Nanobody variants against a Sphingobacteriaceae STAS domain-containing protein

The site on this STAS domain-containing protein from Sphingobacteriaceae posed a problem of mixed chemistry. Along a mostly helical surface, hydrophobic side chains lay among acids and amides, so a nanobody had to cover the nonpolar patches without stranding polar groups away from water. All structures and binding changes described here were predicted by computation, and none was measured.

Target sequence: MRYTIDKHERYVVIEPLISTLDAAAAAFLKGEFMLRNTSGQRNIVLDLSQVQDICEEGVRMGLLADRLCQGADGMFIITGLTPSVKHILKVAHLDGFFTIVRNLSEAEDLIFGNEIQRDLIGGK

Starting nanobody sequence: QLQLVESGGGLVQAGGSMRLSCAASGSISNYFMGWHRQAPGKQRELVAAIYGGGTYYDDSVKGRFTISRDNTKNTVYLQMNSLKVEDTAVYYCARFDLGRRRRYYWGQGTQVTVSS

Backbone model:
């Protein structure tokens, strides 16, 4: 699967460069998220700007990614939703479940706030 | 709907002091509250935050800025001392909600201009 990873100090941005997020793409992304979670990565931004359609396996992959990040006291954030994918999530009643932002700047604000909050509570 | 209204901004000479206030329409007592700023052409940045008895300051303002709050007035303050021209920005009050859907609520901002 074609994709990019853009690494930042506190998060990574993963952008699939495909128009249809099918079962094979979902399996690949699931493996990638699990590997990064095992390596201690807590914050992942999934940029779906190129994606016009997503299968059921893709939705389940997103739910797994959210659980992995939440379990590490981090965030899984979706940006770049196309109208068709946004509709699919709404029909699945998941548009209120996922953290969805308009752009990377909003994602960074949320991640930074969560990281600082975590430091203030847990910063012993 | 939560509303955040900043006040206290304006023009000040370098080396001067200024106090910003943020009045909230609802409770702030168990929330992450912060001040962000955005200079022209720059990305908005977190300057100071207060939560759970702890405070955070960006390195650029440590020792000069102090965040505080009055929970009975639902008000957050930013005391800014030893102001520099580089502190010139629009300052935004924010509440960061830590529930299932983590999100910011933003004020409209107050302009701070530091002249040399």
């Amino acid at each position: 699967m074609r994709y990019t990873i853009d690494k930042h100090e506190r998060y990574v941005v993963i952008e699939p460069l495909i128009s249809t997020l099918d079962a094979a793409a979902a399996a690949f992304l699931k493996g990638e998220f699990m590997l990064r979670n095992t390596s201690g990565q807590r914050n992942i931004v999934l940029d779906l700007s190129q994606v016009q359609d997503i299968c059921e396996e893709g939705v389940r992959m997103g739910l797994l990614a959210d659980r992995l990040c939440q379990g590490a006291d981090g965030m899984f954030i979706i940006t770049g939703l196309t109208p068709s994918v946004k509709h699919i999530l709404k029909v699945a009643h998941l548009d209120g479940f996922f953290t969805i932002v308009r752009n990377l700047s909003e994602a960074e604000d949320l991640i930074f706030g969560n990281e600082i909050q975590r430091d203030l509570i847990g910063g012993k | 709907q939560l509303q955040l209204v900043e006040s206290g901004g304006g023009l000040v000479q370098a080396g001067g002091s200024m106090r910003l206030s943020c009045a909230a329409s609802g409770s702030i007592s168990n929330y992450f509250m912060g001040w962000h700023r955005q200079a022209p052409g720059k990305q908005r940045e977190l300057v100071a935050a207060i939560y759970g008895g702890g405070t955070y300051y960006d390195d650029s303002v440590k020792g000069r800025f102090t965040i505080s709050r009055d929970n009975t007035k639902n008000t957050v303050y930013l005391q800014m001392n030893s102001l520099k021209v580089e502190d010139t920005a629009v300052y935004y009050c924010a509440r960061f909600d830590l529930g299932r859907r983590r999100r910011y609520y933003w004020g409209q901002g107050t302009q701070v201009t530091v002249s040399s």

Residues are numbered sequentially along each chain, not by an antibody convention. Every mutation was made in the nanobody and compared with the parent, meaning the best design up to that point. The starting design had no reliably modelled position on the target, so its contacts were unknown.

Trial 1, R103→E in CDR3, was predicted to impair binding. It reversed a charge in the loop, but neither version could be placed with confidence, so the loss could not be traced to a particular charge pair.

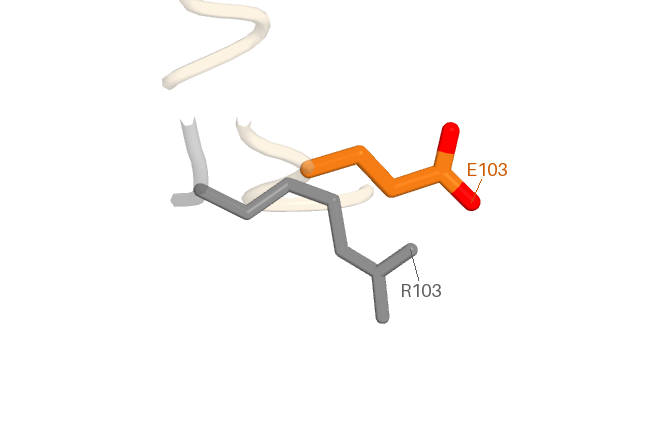
R103→E is shown with the old binder laid onto the new pose, the old side chain gray and the new one orange, while target residues, blue in close-ups, are too distant to be drawn. Throughout, dashed lines are the polar contacts of just the one model drawn; the text counts only contacts that most of the models share.

In trial 2, G54→L in CDR2 was disfavored by the calculation. Leucine added bulk and restricted the backbone more than glycine, though without a dependable pose it was unclear whether either effect mattered.

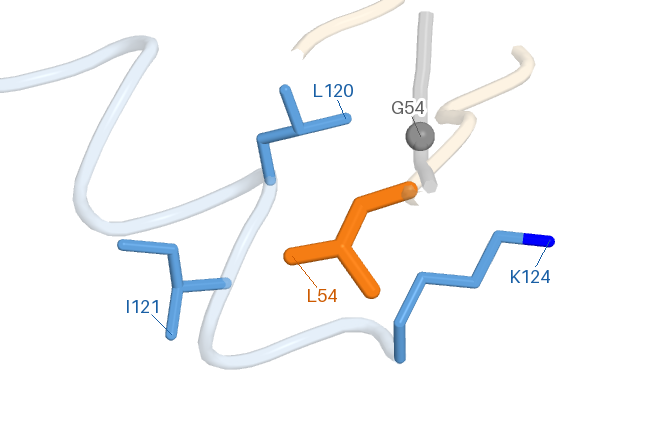
G54→L is shown with target L120, I121 and K124.

Trial 3 made F32→H in CDR1, and the variant was predicted to bind more weakly. Histidine kept a ring but made it smaller and more polar. No contacts could be assigned to either residue.

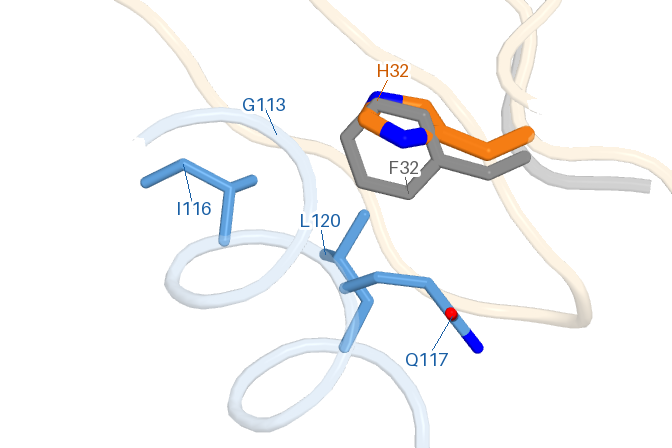
F32→H is shown with target G113, I116, Q117 and L120.

F32→I, in trial 4, was also predicted to impair binding. The pose remained uncertain, but since both a polar ring and a branched hydrocarbon ranked below phenylalanine, the position may have needed aromatic shape and hydrophobicity together.

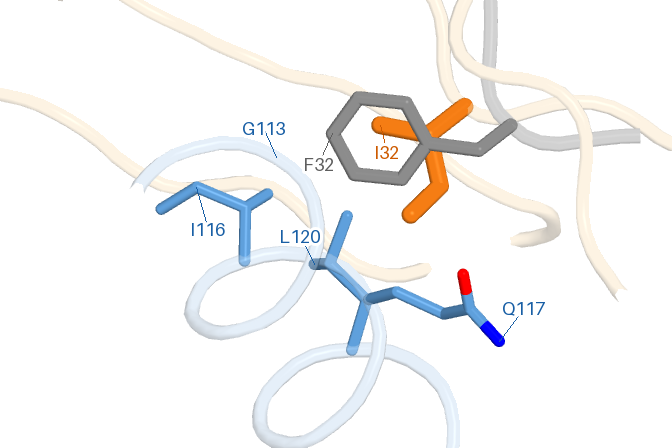
F32→I is shown with target G113, I116, Q117 and L120.

Trial 5, Y56→L in CDR2, was disfavored by the calculation. It removed an aromatic ring and its hydroxyl, and the complex was too poorly defined to separate those changes.

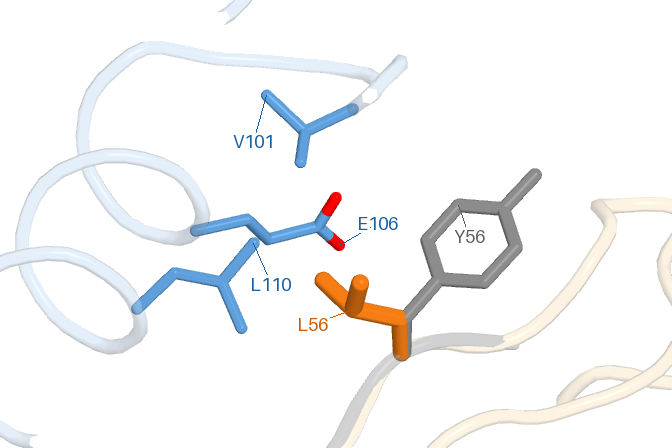
Y56→L is shown with target V101, E106 and L110, the old binder laid onto the new pose.

With G54→R in trial 6, the nanobody was predicted to bind more weakly, again with no settled pose. Both a charged and a nonpolar replacement had now ranked below glycine, perhaps because this position needed small size or backbone freedom.

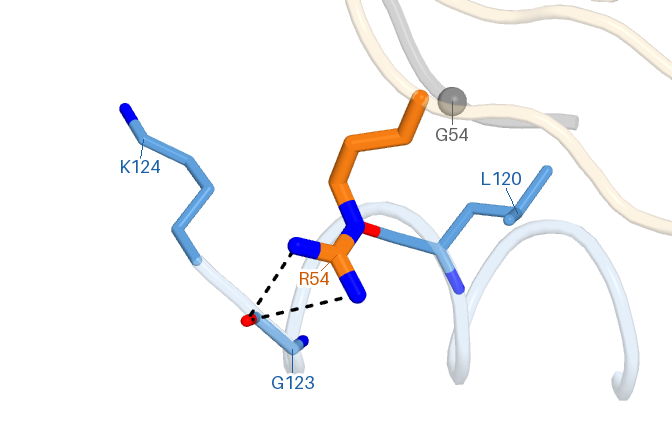
G54→R is shown with target L120, G123 and K124.

Trial 7, F96→D in CDR3, was predicted to impair binding. A carboxylate is costly to bury in place of a phenyl ring, although no trustworthy contacts were available to support that explanation.

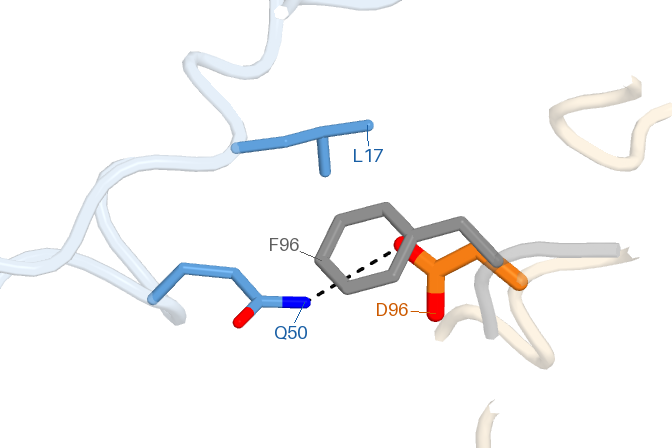
F96→D is shown with target L17 and Q50, the old binder laid onto the new pose.

In trial 8, R100→T in CDR3 was disfavored by the calculation. A long, positive side chain became short and neutral, and the unresolved complex offered no reason for the result.

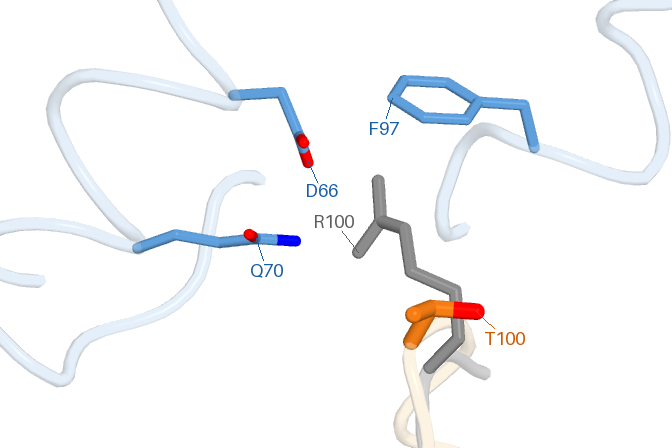
R100→T is shown with target D66, Q70 and F97.

The F96→Y variant of trial 9 was predicted to bind more weakly. Its contacts were unknown, but tyrosine, like aspartate, added polarity, suggesting a preference for a nonpolar side chain here.

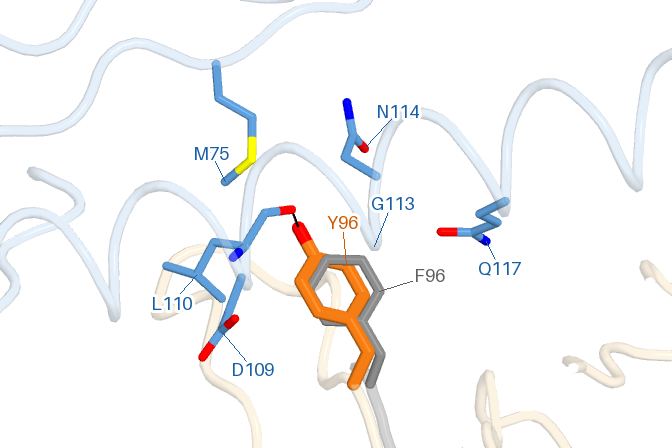
F96→Y is shown with target M75, D109, L110, G113, N114 and Q117.

Trial 10, Y104→F in CDR3, was predicted to impair binding. Only the hydroxyl was removed, which implied a role for that group, though the uncertain pose identified no partner for it.

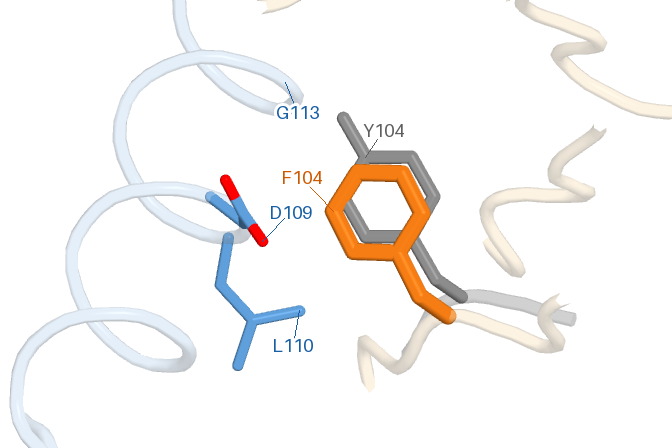
Y104→F is shown with target D109, L110 and G113.

Y56→I, in trial 11, was disfavored by the calculation and gave no reliable placement. Like leucine, isoleucine may have been a poor substitute for the broad tyrosine ring. The starting design was still the parent.

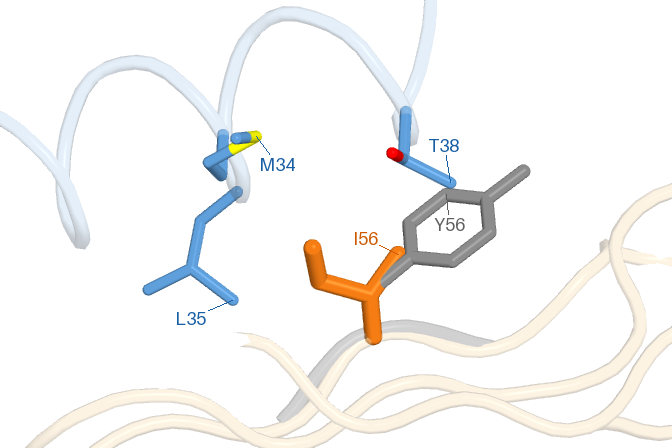
Y56→I is shown with target M34, L35 and T38, the old binder laid onto the new pose.

Trial 12, R102→P in CDR3, was predicted to improve binding greatly. The arginine had no assignable contacts, whereas the variant took up a defined pose with P102 against target M75, a strand residue. Proline offered a compact nonpolar ring suited to methionine, and it also restricted the backbone. The gain may have come from that packing, from a better organized loop or from removal of a bulky charge, which this one substitution could not distinguish. The variant became the parent.

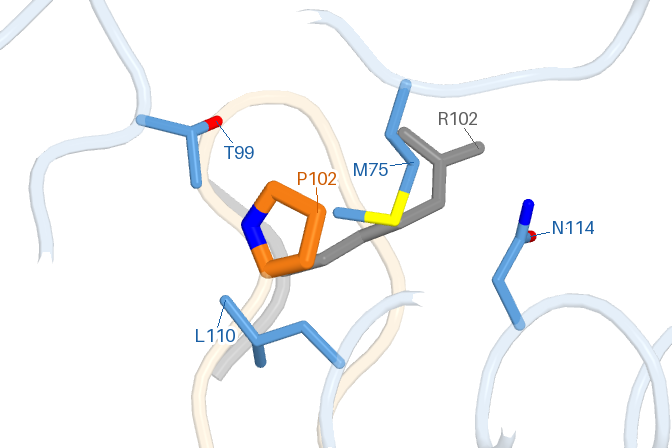
R102→P is shown with target M75, T99, L110 and N114.

Trial 13 added F96→L, and the nanobody was predicted to bind more tightly. Phenylalanine had touched target L110, G113 and N114, while leucine touched only G113. Hydrogen bonds were also lost elsewhere, from binder Y51 to target Q117 and from binder Y104 to the backbone of target D109. The contacts therefore did not explain the gain. Possibly the smaller, still nonpolar leucine fitted with less strain where glycine left the helix backbone exposed. The new parent carried both L96 and P102.

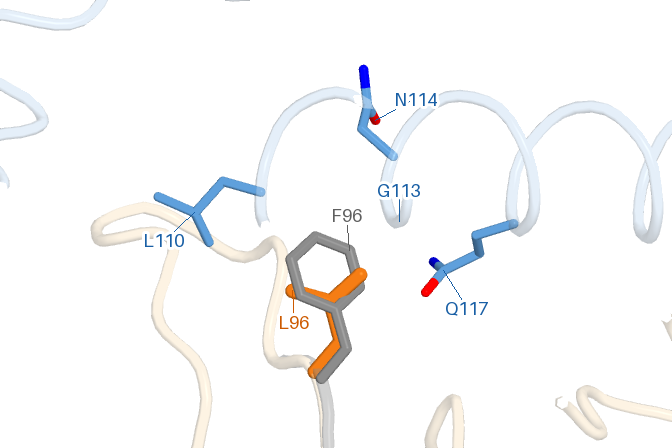
F96→L is shown with target L110, G113, N114 and Q117.

In trial 14, G53→E in CDR2 left predicted binding about the same. Glycine had only grazed target K124, and glutamate found no lasting partner despite its opposite charge to that lysine. The position probably lay at the solvent-exposed rim, where a charge had little to gain or lose. The parent kept G53.

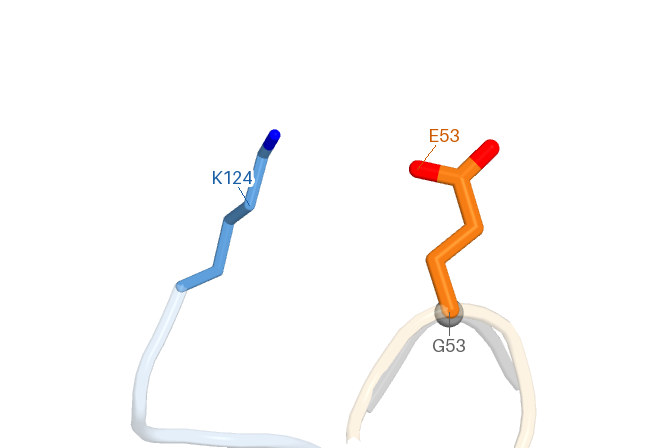
G53→E is shown with target K124.

Trial 15 repeated Y56→L on the current parent, where it was predicted to impair binding severely. Tyrosine had rested against target F112 and I116, and with leucine the nanobody could no longer be placed reliably. A broad aromatic face plausibly covered this hydrophobic pair better than a branched chain could, consistent with the earlier leucine and isoleucine results. Y56 was retained.

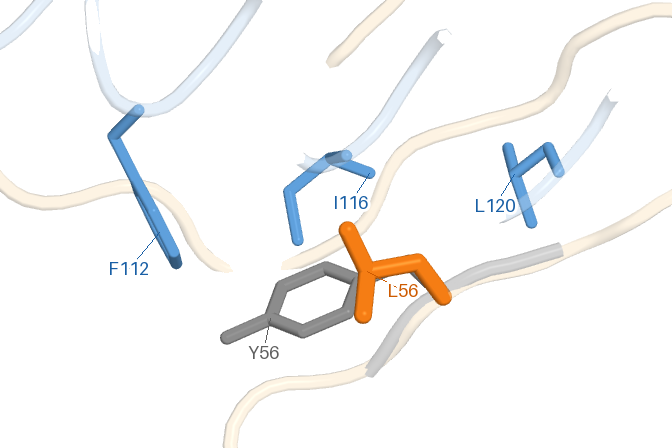
Y56→L is shown with target F112, I116 and L120, the variant laid onto the parent's pose.

L96→I, in trial 16, was strongly disfavored by the calculation. Leucine had lain against target G113, whereas its isomer gave no defined pose. Isoleucine branches closer to the backbone and may have crowded the helix or distorted CDR3. Together with the phenylalanine, tyrosine and aspartate results, this suggested that the position depended on shape as well as nonpolar character. The parent kept L96.

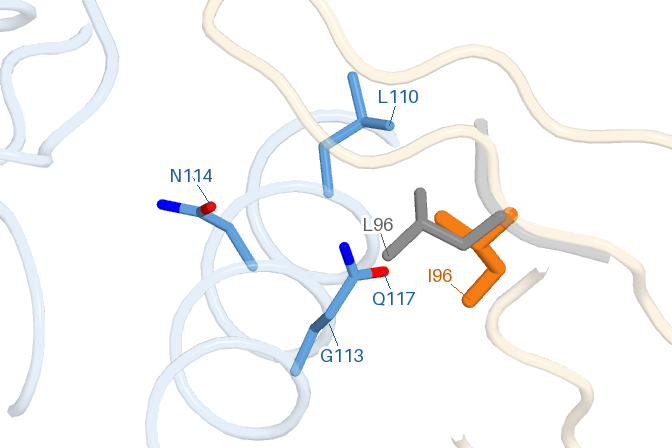
L96→I is shown with target L110, G113, N114 and Q117, the variant laid onto the parent's pose.

Trial 17 made G99→S in CDR3, and the variant was predicted to bind far more weakly. Glycine had made no persistent contact with the target, yet serine left the pose unresolved. Lost contacts at this residue could not account for that. The loop may have required a backbone conformation or a tight space that suited glycine, and G99 stayed.

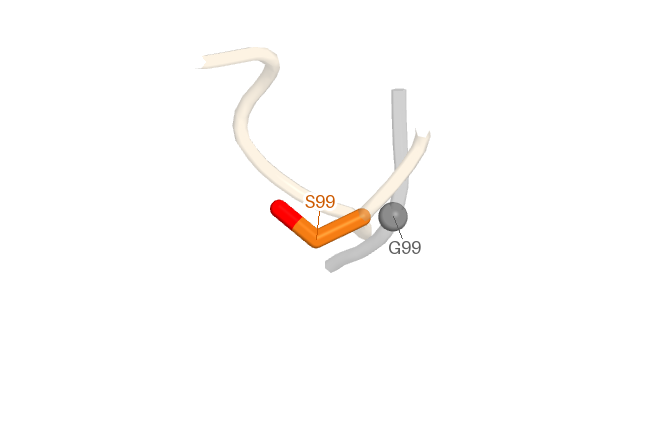
G99→S is shown with the variant laid onto the parent's pose and no target residue near enough to be drawn.

Trial 18, L98→N in CDR3, made little difference to predicted binding. Leucine had contacted target N114 and Q117, and asparagine kept only Q117. Because these neighbors were polar amides, the spot may have accepted another amide about as readily as a hydrocarbon. The mutation was not carried forward.

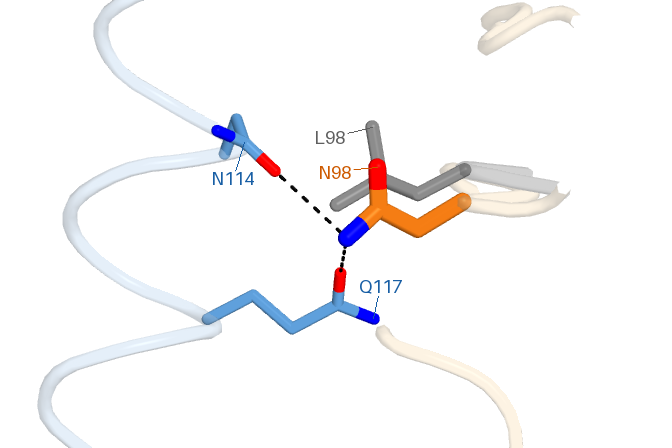
L98→N is shown with target N114 and Q117.

The best design overall was that of trial 13, combining R102→P and F96→L. It was predicted to bind far more tightly than the start, although confidence in its modelled interface was only moderate.

Final nanobody sequence: QLQLVESGGGLVQAGGSMRLSCAASGSISNYFMGWHRQAPGKQRELVAAIYGGGTYYDDSVKGRFTISRDNTKNTVYLQMNSLKVEDTAVYYCARLDLGRRPRYYWGQGTQVTVSS

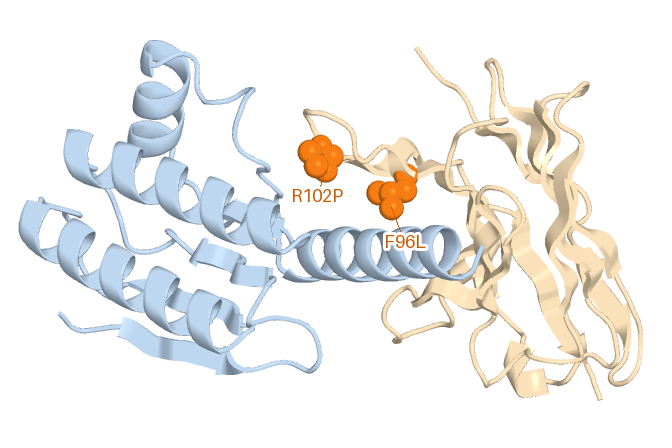
The whole final complex is shown with the target pale blue, the binder pale orange and the changed side chains, L96 and P102, as orange spheres.

For this target, the predictions favored a largely aromatic and nonpolar surface laid along the helix. Binder Y56 covered target F112 and I116, binder F32 met target I116 and Q117, and binder Y51 reached target Q117, L120 and I121. Binder Y104 lay against target D109 and L110. Replacements supported keeping tyrosine at 56 and, on the starting design only, phenylalanine at 32 and tyrosine at 104. The nanobody framework also took part, with L46 on target F112, W106 on target D109 and R44 in a salt bridge to that aspartate, but neither these positions nor Y51 was varied.

In CDR3, the calculation favored proline at 102 against target M75 and leucine at 96 against target G113, with glycine kept at 99. Binder position 98 accepted leucine or asparagine, and position 53 accepted glycine or glutamate. The predictions argued most strongly against leucine at 56, isoleucine at 96 and serine at 99. With less structural support, they also disfavored isoleucine at 56, polar groups at 96, large side chains at 54, and the mutations R100→T and R103→E, so removing arginine from CDR3 was no general route to tighter predicted binding.